# Designing a nanobody against a GPW/gp25 family protein

The starting design was a nanobody, a single antibody domain whose framework carries three variable loops, CDR1, CDR2 and CDR3. No particular contacts were identified that defined how it sat on its target, a GPW/gp25 family protein from an unclassified Acidovorax. All structures here, and the effect of every change, were computed rather than measured.

Target sequence: MDAIHTITASDWQLAIGQPGKALTGLADIAQCFRVILTTPKGSDPLRPDFGSDVWQYVDWPIAQALPHLVRECWDAITLWEPRVTLESIKPRQGDEPHQVVVAIAWRVAGQGATQNAEVAL

Starting design: QVQLVESGGGLVQAGGSLRLSCAASGATFSDYMMTWFRQAPGKEREFVAAVIGDGDRTTYLPSVKGRFTISRDNAKNTVYLQMSSLKPEDTAVYYCGGKPLRYSEGGIYRYYWGQGTQVTVSS

Computed backbone of the complex, before any changes:
């Protein structure tokens, strides 16, 4: 009998030595968006290009920030979350002063129903 | 708990220079985006500049870029705003702000603010 070696969640955590848990067993795409958008590029020493530059614009007046926020979110998610096809990125003023909330519409691999998530920045 | 105290404000003639300081306490300073905002009488508080990391990554409101320089010294938990080529329209109360950079579950993503320091630029 041929046994297929099954990699467990603990094996993956040990292999990558990461603070994140269940990175391979439970894909949470919305959580990935949060991590990508809230991590400034250069902050992760293991992946110096990982993240985004949205931090540069989050405190600008929203009308001036909009094109920069859309571009930065789109580019970062496209690069670092290849499982999705983005449909829209809509930044808005959040409930707290100087808080931006980004509404993200997307599909898994460009198929199926549109999914929605919000990320506070 | 983060506490921020600004200093260095004052009266200066147009064309002059001024350096603001912001002493931070109560947190790991390098984990925060540190900012300067300003508020002129009758106007909303507006963003001026931000710095992250070791001070190597900065951003500015376009109207002050080239005249103002934000910097930080993480060893001293201090943020600076070097202002030059000052104009009367730069007159405002300047506020230091700090905001956690990285997402954490259950985290609070809000600014901590200082009390402000007055900058007055005379013509």
């Amino acid at each position: 009998m041929d046994a297929i070696h099954t990699i467990t969640a603990s094996d993956w955590q040990l292999a990558i030595g990461q603070p994140g848990k269940a990175l391979t067993g439970l894909a949470d795409i919305a959580q990935c968006f949060r991590v990508i958008l809230t991590t400034p590029k250069g902050s992760d020493p293991l992946r110096p290009d990982f993240g985004s530059d949205v931090w540069q614009y989050v405190d600008w007046p929203i009308a001036q920030a909009l094109p920069h926020l859309v571009r930065e979110c789109w580019d970062a998610i496209t690069l670092w979350e290849p499982r999705v096809t983005l449909e829209s990125i809509k930044p808005r003023q959040g409930d707290e002063p100087h808080q931006v909330v980004v509404a993200i519409a997307w599909r898994v691999a460009g198929q199926g129903a549109t999914q929605n998530a919000e990320v506070a920045l | 708990q983060v506490q921020l105290v600004e200093s260095g404000g004052g009266l200066v003639q147009a064309g002059g220079s001024l350096r603001l300081s912001c002493a931070a306490s109560g947190a790991t300073f390098s984990d925060y985006m540190m900012t300067w905002f300003r508020q002129a009488p009758g106007k909303e508080r507006e963003f001026v500049a931000a710095v992250i990391g070791d001070g190597d990554r900065t951003t500015y409101l376009p109207s002050v870029k080239g005249r103002f320089t934000i910097s930080r010294d993480n060893a001293k938990n201090t943020v600076y705003l070097q202002m030059s080529s000052l104009k009367p329209e730069d007159t405002a109360v300047y506020y230091c702000g700090g905001k956690p950079l990285r997402y954490s579950e259950g985290g609070i993503y809000r600014y901590y603010w200082g009390q402000g320091t007055q900058v007055t630029v005379s013509s």

Numbering runs sequentially along each chain and follows no antibody scheme. Residues belong to the binder unless labelled as the target's. In each round, a script altered the best design so far, called the reference.

Round 1. K99R replaced a CDR3 lysine that had no stable contact with the target. The change was predicted to make a tighter binder than the starting design, and it was kept. R99 formed a salt bridge with target D59 and a hydrogen bond to the backbone of target L121. The binder shifted, letting Y109 lie against target E96 and hydrogen-bond to the backbone of target P97 and H98. Both side chains are positive, but arginine's broad tip can engage several partners at once, which may explain the gain.

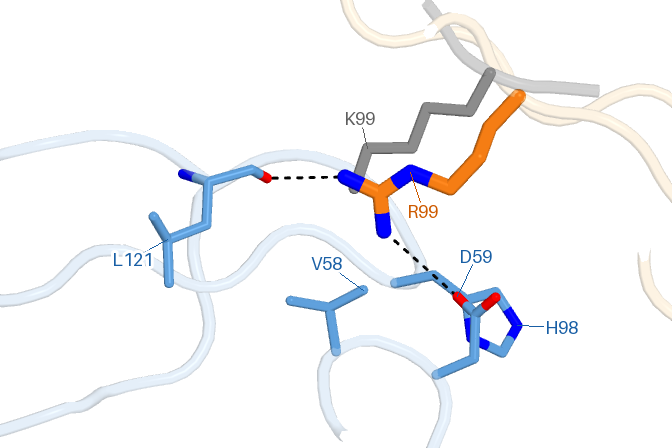
K99R with target V58, D59, H98 and L121, showing the old side chain in gray, the new one in orange and target residues in blue. Throughout, dashed lines are the polar contacts of just the one model drawn; the text follows the consensus of the predictions, so the two can differ.

Round 2. I108Y/R110K/Y111R altered CDR3, where I108 and R110 had no lasting contacts, while Y111 hydrogen-bonded to target D59 and rested against target D59 and H98. This variant's interface was predicted to bind better, and it became the reference. Y108 met target T38 and L121, R111 formed a salt bridge with target D59, and K110 had no steady partner. Elsewhere, T59 gained a hydrogen bond to the backbone of target Q56 and L61 met target P61, while R99 lost its salt bridge and Y109 both its backbone bonds. The larger aromatic surface and the new charge pair plausibly helped, though this round could not separate them.

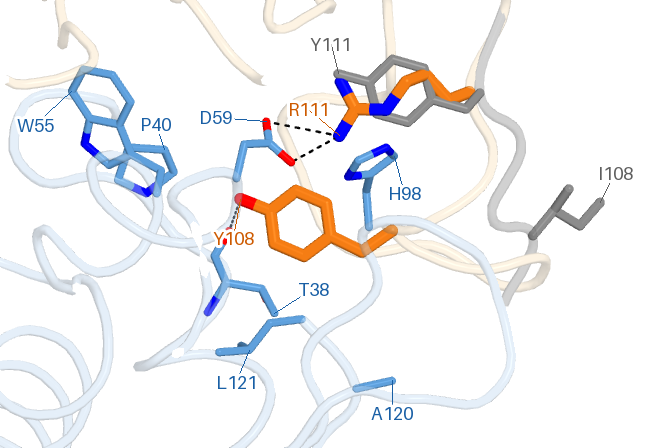
I108Y and Y111R, with the old binder laid onto the new pose, near target T38, D59, H98 and L121.

Round 3. D56G removed a CDR2 side chain that made no regular contact with the target. It appeared to have essentially no effect on predicted binding, so the reference stood. G56 also found no partner, and R102 lost a hydrogen bond to the backbone of target S43. Neither the aspartate nor that bond seemed essential.

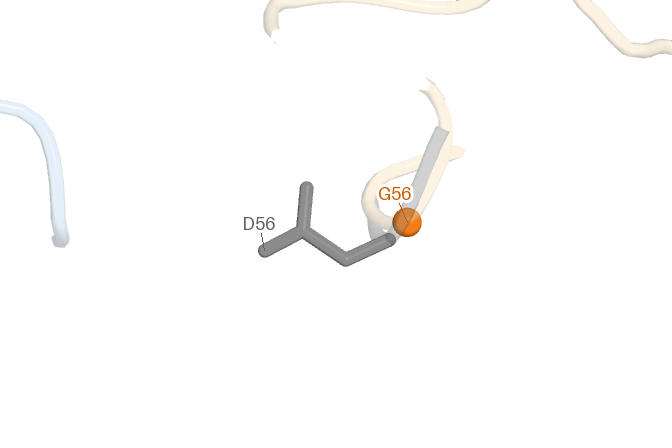
D56G, with no target residue close enough to be drawn.

Round 4. R57K/R99S/Y103R changed two loops. In CDR2, R57 had hydrogen-bonded to the backbone of target K41 and lain against target W55. In CDR3, R99 had grazed target V58 and L121, and Y103 had touched target R34. According to the prediction, the variant was far worse at holding the target, and it was dropped. It could not be placed reliably, so any of the three changes might have been responsible.

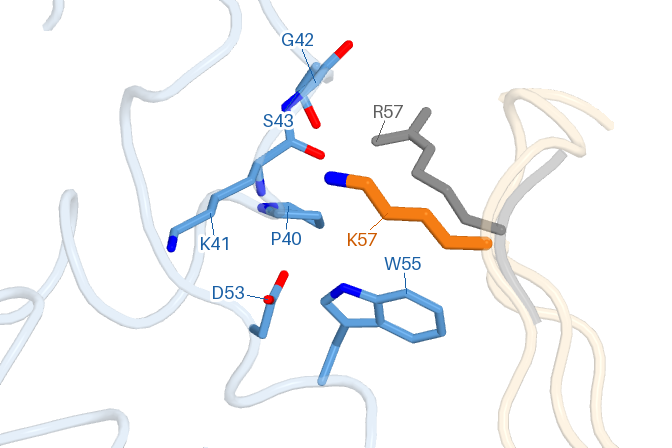
R57K, laid onto the earlier design's pose, near target K41, S43 and W55.

Round 5. R99Y put an aromatic ring in place of the arginine that brushed target V58 and L121. This was expected to make a far looser binder, and R99 stayed. No dependable pose emerged. The arginine's faint contacts did not explain so large a loss, although its charge or its influence on loop shape may have mattered.

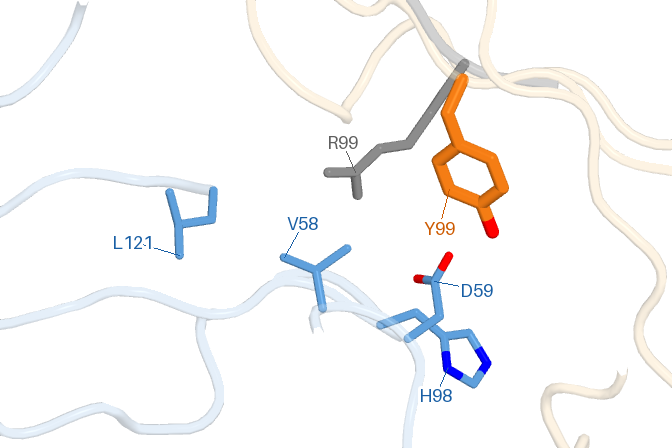
R99Y, laid onto the earlier design's pose, near target V58, D59, H98 and L121.

Round 6. Y32F/D56G/Y103H/S104P spanned all three loops, and of the old residues only Y103 had a steady contact, with target R34. The variant's interface bound better in the prediction, and all four changes were carried forward. None of the new residues consistently touched the target, and R102 lost its bond to the backbone of target S43, so the contacts did not explain the gain. Proline restricts the backbone and might have steadied CDR3, but only D56G had been tried alone, with no clear effect.

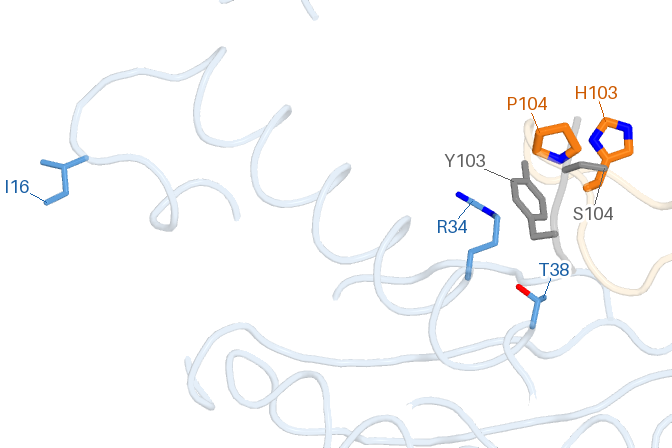
Y103H and S104P with target I16, R34 and T38.

Round 7. D54S/R99K/H103L/R111Y replaced two residues without stable contacts, D54 in CDR2 and H103 in CDR3. It also reverted R99, which skimmed target V58 and L121, and R111, which paired with target D59. The combination appeared to impair modelled binding severely and was discarded. With no trustworthy pose the cause was uncertain, though losing both arginines was a reasonable suspect.

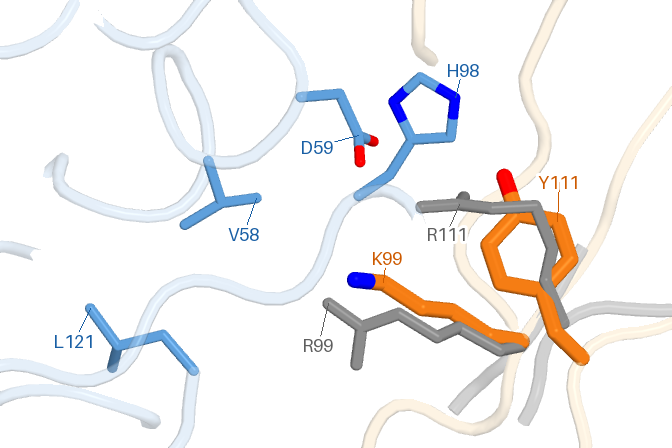
R99K and R111Y, laid onto the earlier design's pose, near target V58, D59, H98 and L121.

Round 8. R111Y alone exchanged the CDR3 arginine that formed a salt bridge with target D59. The prediction made this binder far worse at holding the target, so R111 was retained. The nanobody adopted a different pose, with Y111 hydrogen-bonding to the backbone of target P82 and touching target A109. Tyrosine had bonded to target D59 in an earlier design, but it carries no positive charge, and the charge pair probably helped anchor the reference.

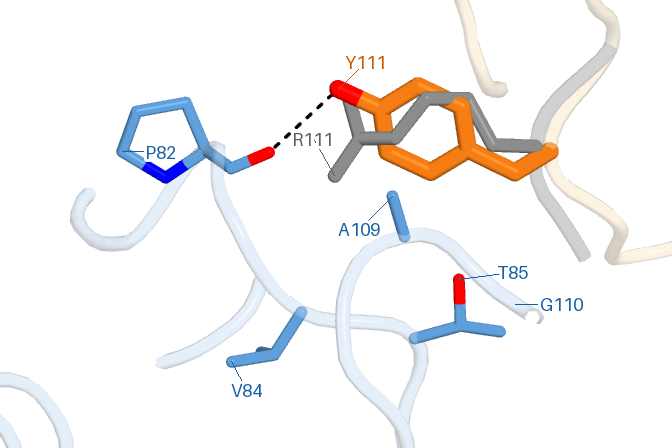
R111Y, with the old binder laid onto the new pose, near target P82 and A109.

Round 9. R99G removed the side chain that lightly touched target V58 and L121. The computed result was a far looser binder, which was set aside. G99 had no stable contact, and the pose shifted. T35 gained a hydrogen bond to target D59, R102 met target L121, and T59 traded its bond to the backbone of target Q56 for one to the side chain. In the framework, F37 lost target H98 and F47 lost target D59. Since lysine and tyrosine had also fared worse, arginine may have helped position CDR3 in a way that neither charge nor bulk alone could.

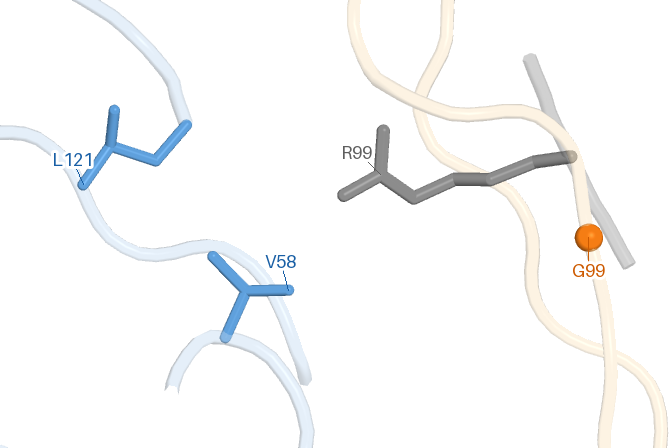
R99G with target V58 and L121.

Round 10. I52L/R57W/T59Y/R102T fell mostly in CDR2, where I52, R57 and T59 all lay against target W55. I52 also touched target P40, R57 hydrogen-bonded to target K41 and S43, and T59 to target Q56. In CDR3, R102 rested on target T38. The variant's interface was predicted to bind far worse, and it was not kept. No reliable pose was found. Two bulky rings may have crowded target W55 while displacing polar bonds, but no change was isolated.

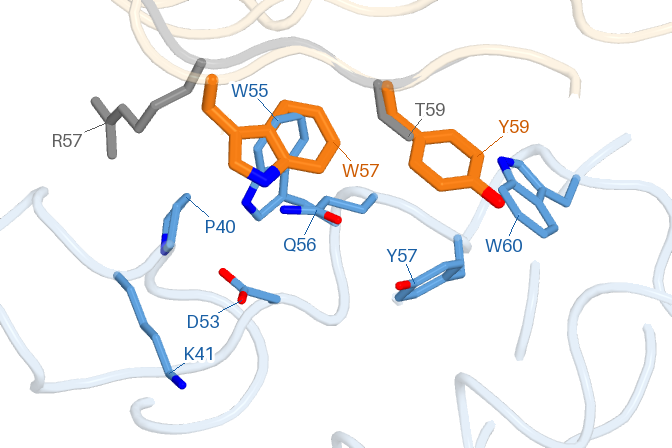
R57W and T59Y, laid onto the earlier design's pose, near target K41, W55, Q56 and W60.

Round 11. Y108L replaced the CDR3 tyrosine lying against target Q99 and L121. It appeared to impair predicted binding, and Y108 stayed. L108 still met target Q99 but no longer reached target L121. Leucine is hydrophobic but shorter, so the reach and flat face of tyrosine probably suited this spot better, consistent with isoleucine's earlier lack of contact.

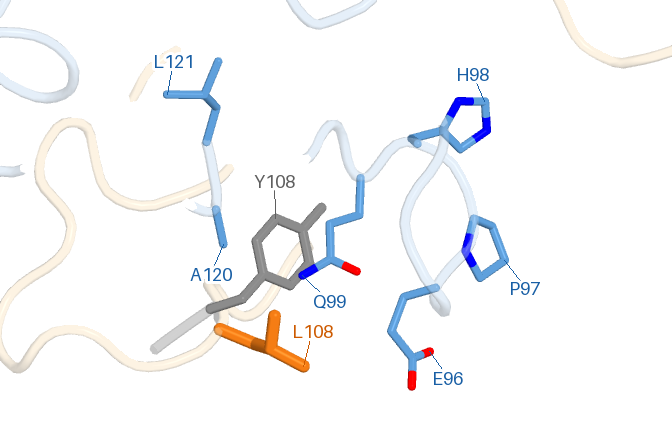
Y108L with target H98, Q99, A120 and L121.

Round 12. R57V/R99K/Y108V/K110I altered four contacting residues. R57 had engaged target K41, S43 and W55, R99 had grazed target V58 and L121, Y108 had touched target Q99 and L121, and K110 by now formed a salt bridge with target E96. According to the prediction, the variant held the target far less well, and the reference remained. Its placement was uncertain. Valine and isoleucine side chains cannot supply hydrogen bonds or charge, which may have compounded the loss of R99.

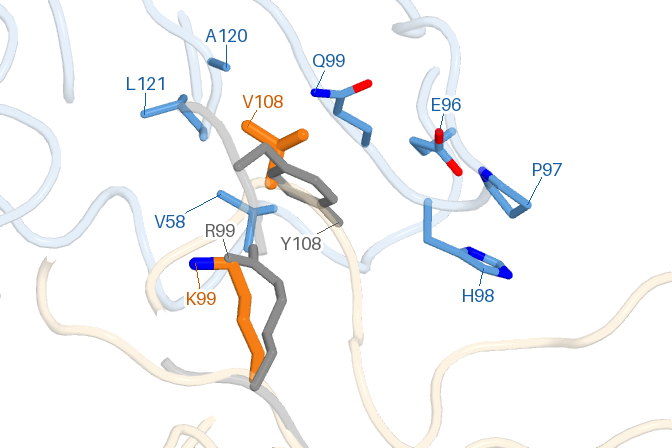
Y108V and R99K, laid onto the earlier design's pose, near target V58, H98, Q99 and L121.

Round 13. I52F/R57W/R102Q/K110R replaced I52, which touched target P40 and W55, and R57, which met target K41, S43 and W55. In CDR3, R102 had contacted target T38, and K110 had paired with target E96. The changes were predicted to make a far looser binder and were dropped. No pose could be trusted. R57W was shared with round 10, which made it a suspect without establishing it as the cause.

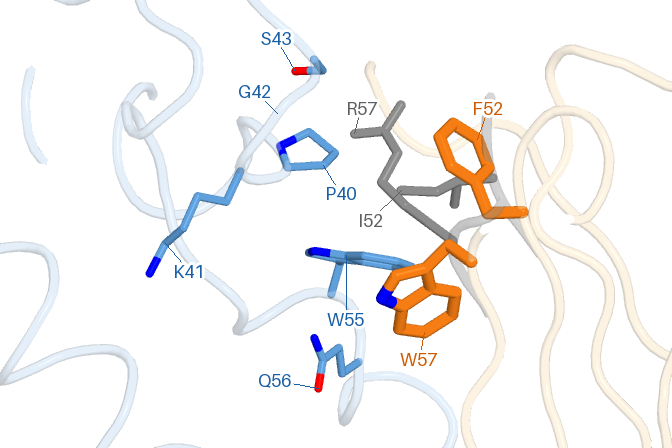
R57W and I52F with target P40, K41, S43 and W55.

Round 14. T58E/Y108S/K110Y/R111Y changed a CDR2 threonine that brushed target W55, the tyrosine against target Q99 and L121, and the partners of target E96 and D59. The modelled interface bound far worse, and the variant was rejected. In a different pose, Y111 met target P82 and A109, while the other three new residues had no lasting contacts. The resemblance to round 8 suggested that R111Y could have been enough to cause the move.

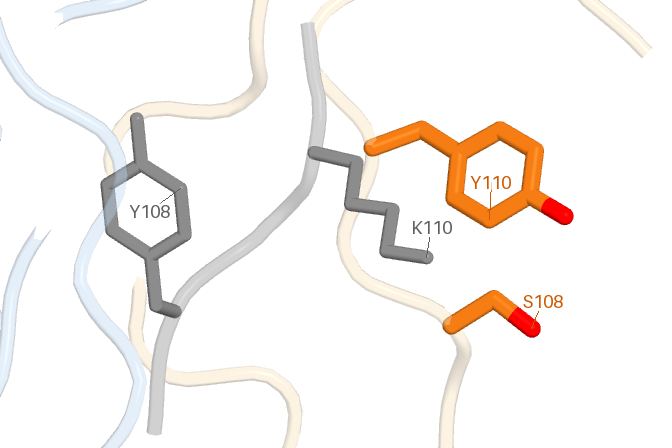
Y108S and K110Y, with the old binder laid onto the new pose and no target residue close enough to be drawn.

Round 15. T35R/A50R/T59Y/G107V enlarged four small residues across the three loops. T35, A50 and G107 had just reached target D59, W55 and A120, respectively, while T59 had touched target W55 and bonded to the backbone of target Q56. The changes appeared to impair predicted binding greatly and were not kept. No convincing pose emerged, perhaps because the larger side chains lacked room.

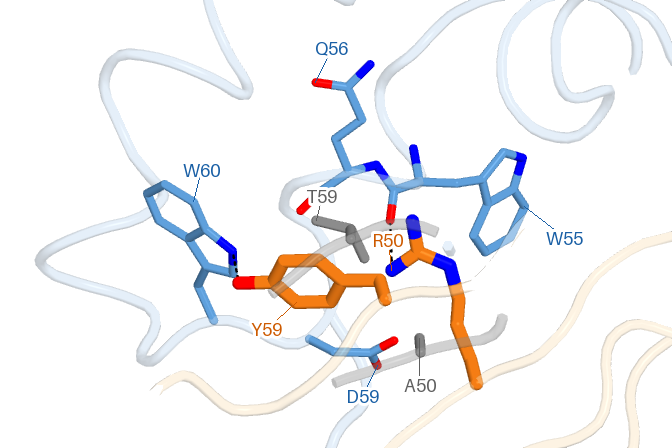
T59Y and A50R with target W55, Q56, D59 and W60.

The best design overall came from round 6 and carried Y32F/D56G/K99R/Y103H/S104P/I108Y/R110K/Y111R. It was predicted to bind far better than the starting design, and its interface was modelled with confidence.

Final design: QVQLVESGGGLVQAGGSLRLSCAASGATFSDFMMTWFRQAPGKEREFVAAVIGDGGRTTYLPSVKGRFTISRDNAKNTVYLQMSSLKPEDTAVYYCGGRPLRHPEGGYYKRYWGQGTQVTVSS

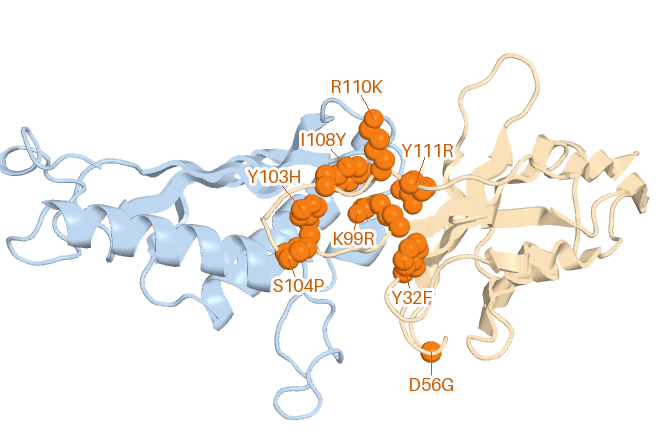
The final complex, with the target in pale blue, the binder in pale orange and side chains that differ from the start as orange spheres.

Against this target, the predictions favored a positively charged CDR3, with R111 paired to target D59 and K110 to target E96, alongside an aromatic Y108 against target Q99 and L121. They also favored arginine at position 99, despite its slight final contacts. Single changes supported R99, Y108 and R111, whereas the case for other positions rested on contacts and combined changes.

Around target P40 and W55, the favored design used aliphatic I52 and L101, with hydrogen bonds from R57 and T59, while R102 lay against target T38. The framework contributed nonpolar surface, with F37, F47, L61 and P62 covering target D59, W60, P61 and H98. The predictions argued against replacing R99 or R111, shortening Y108 and, less certainly, crowding bulky side chains into CDR2 beside target W55.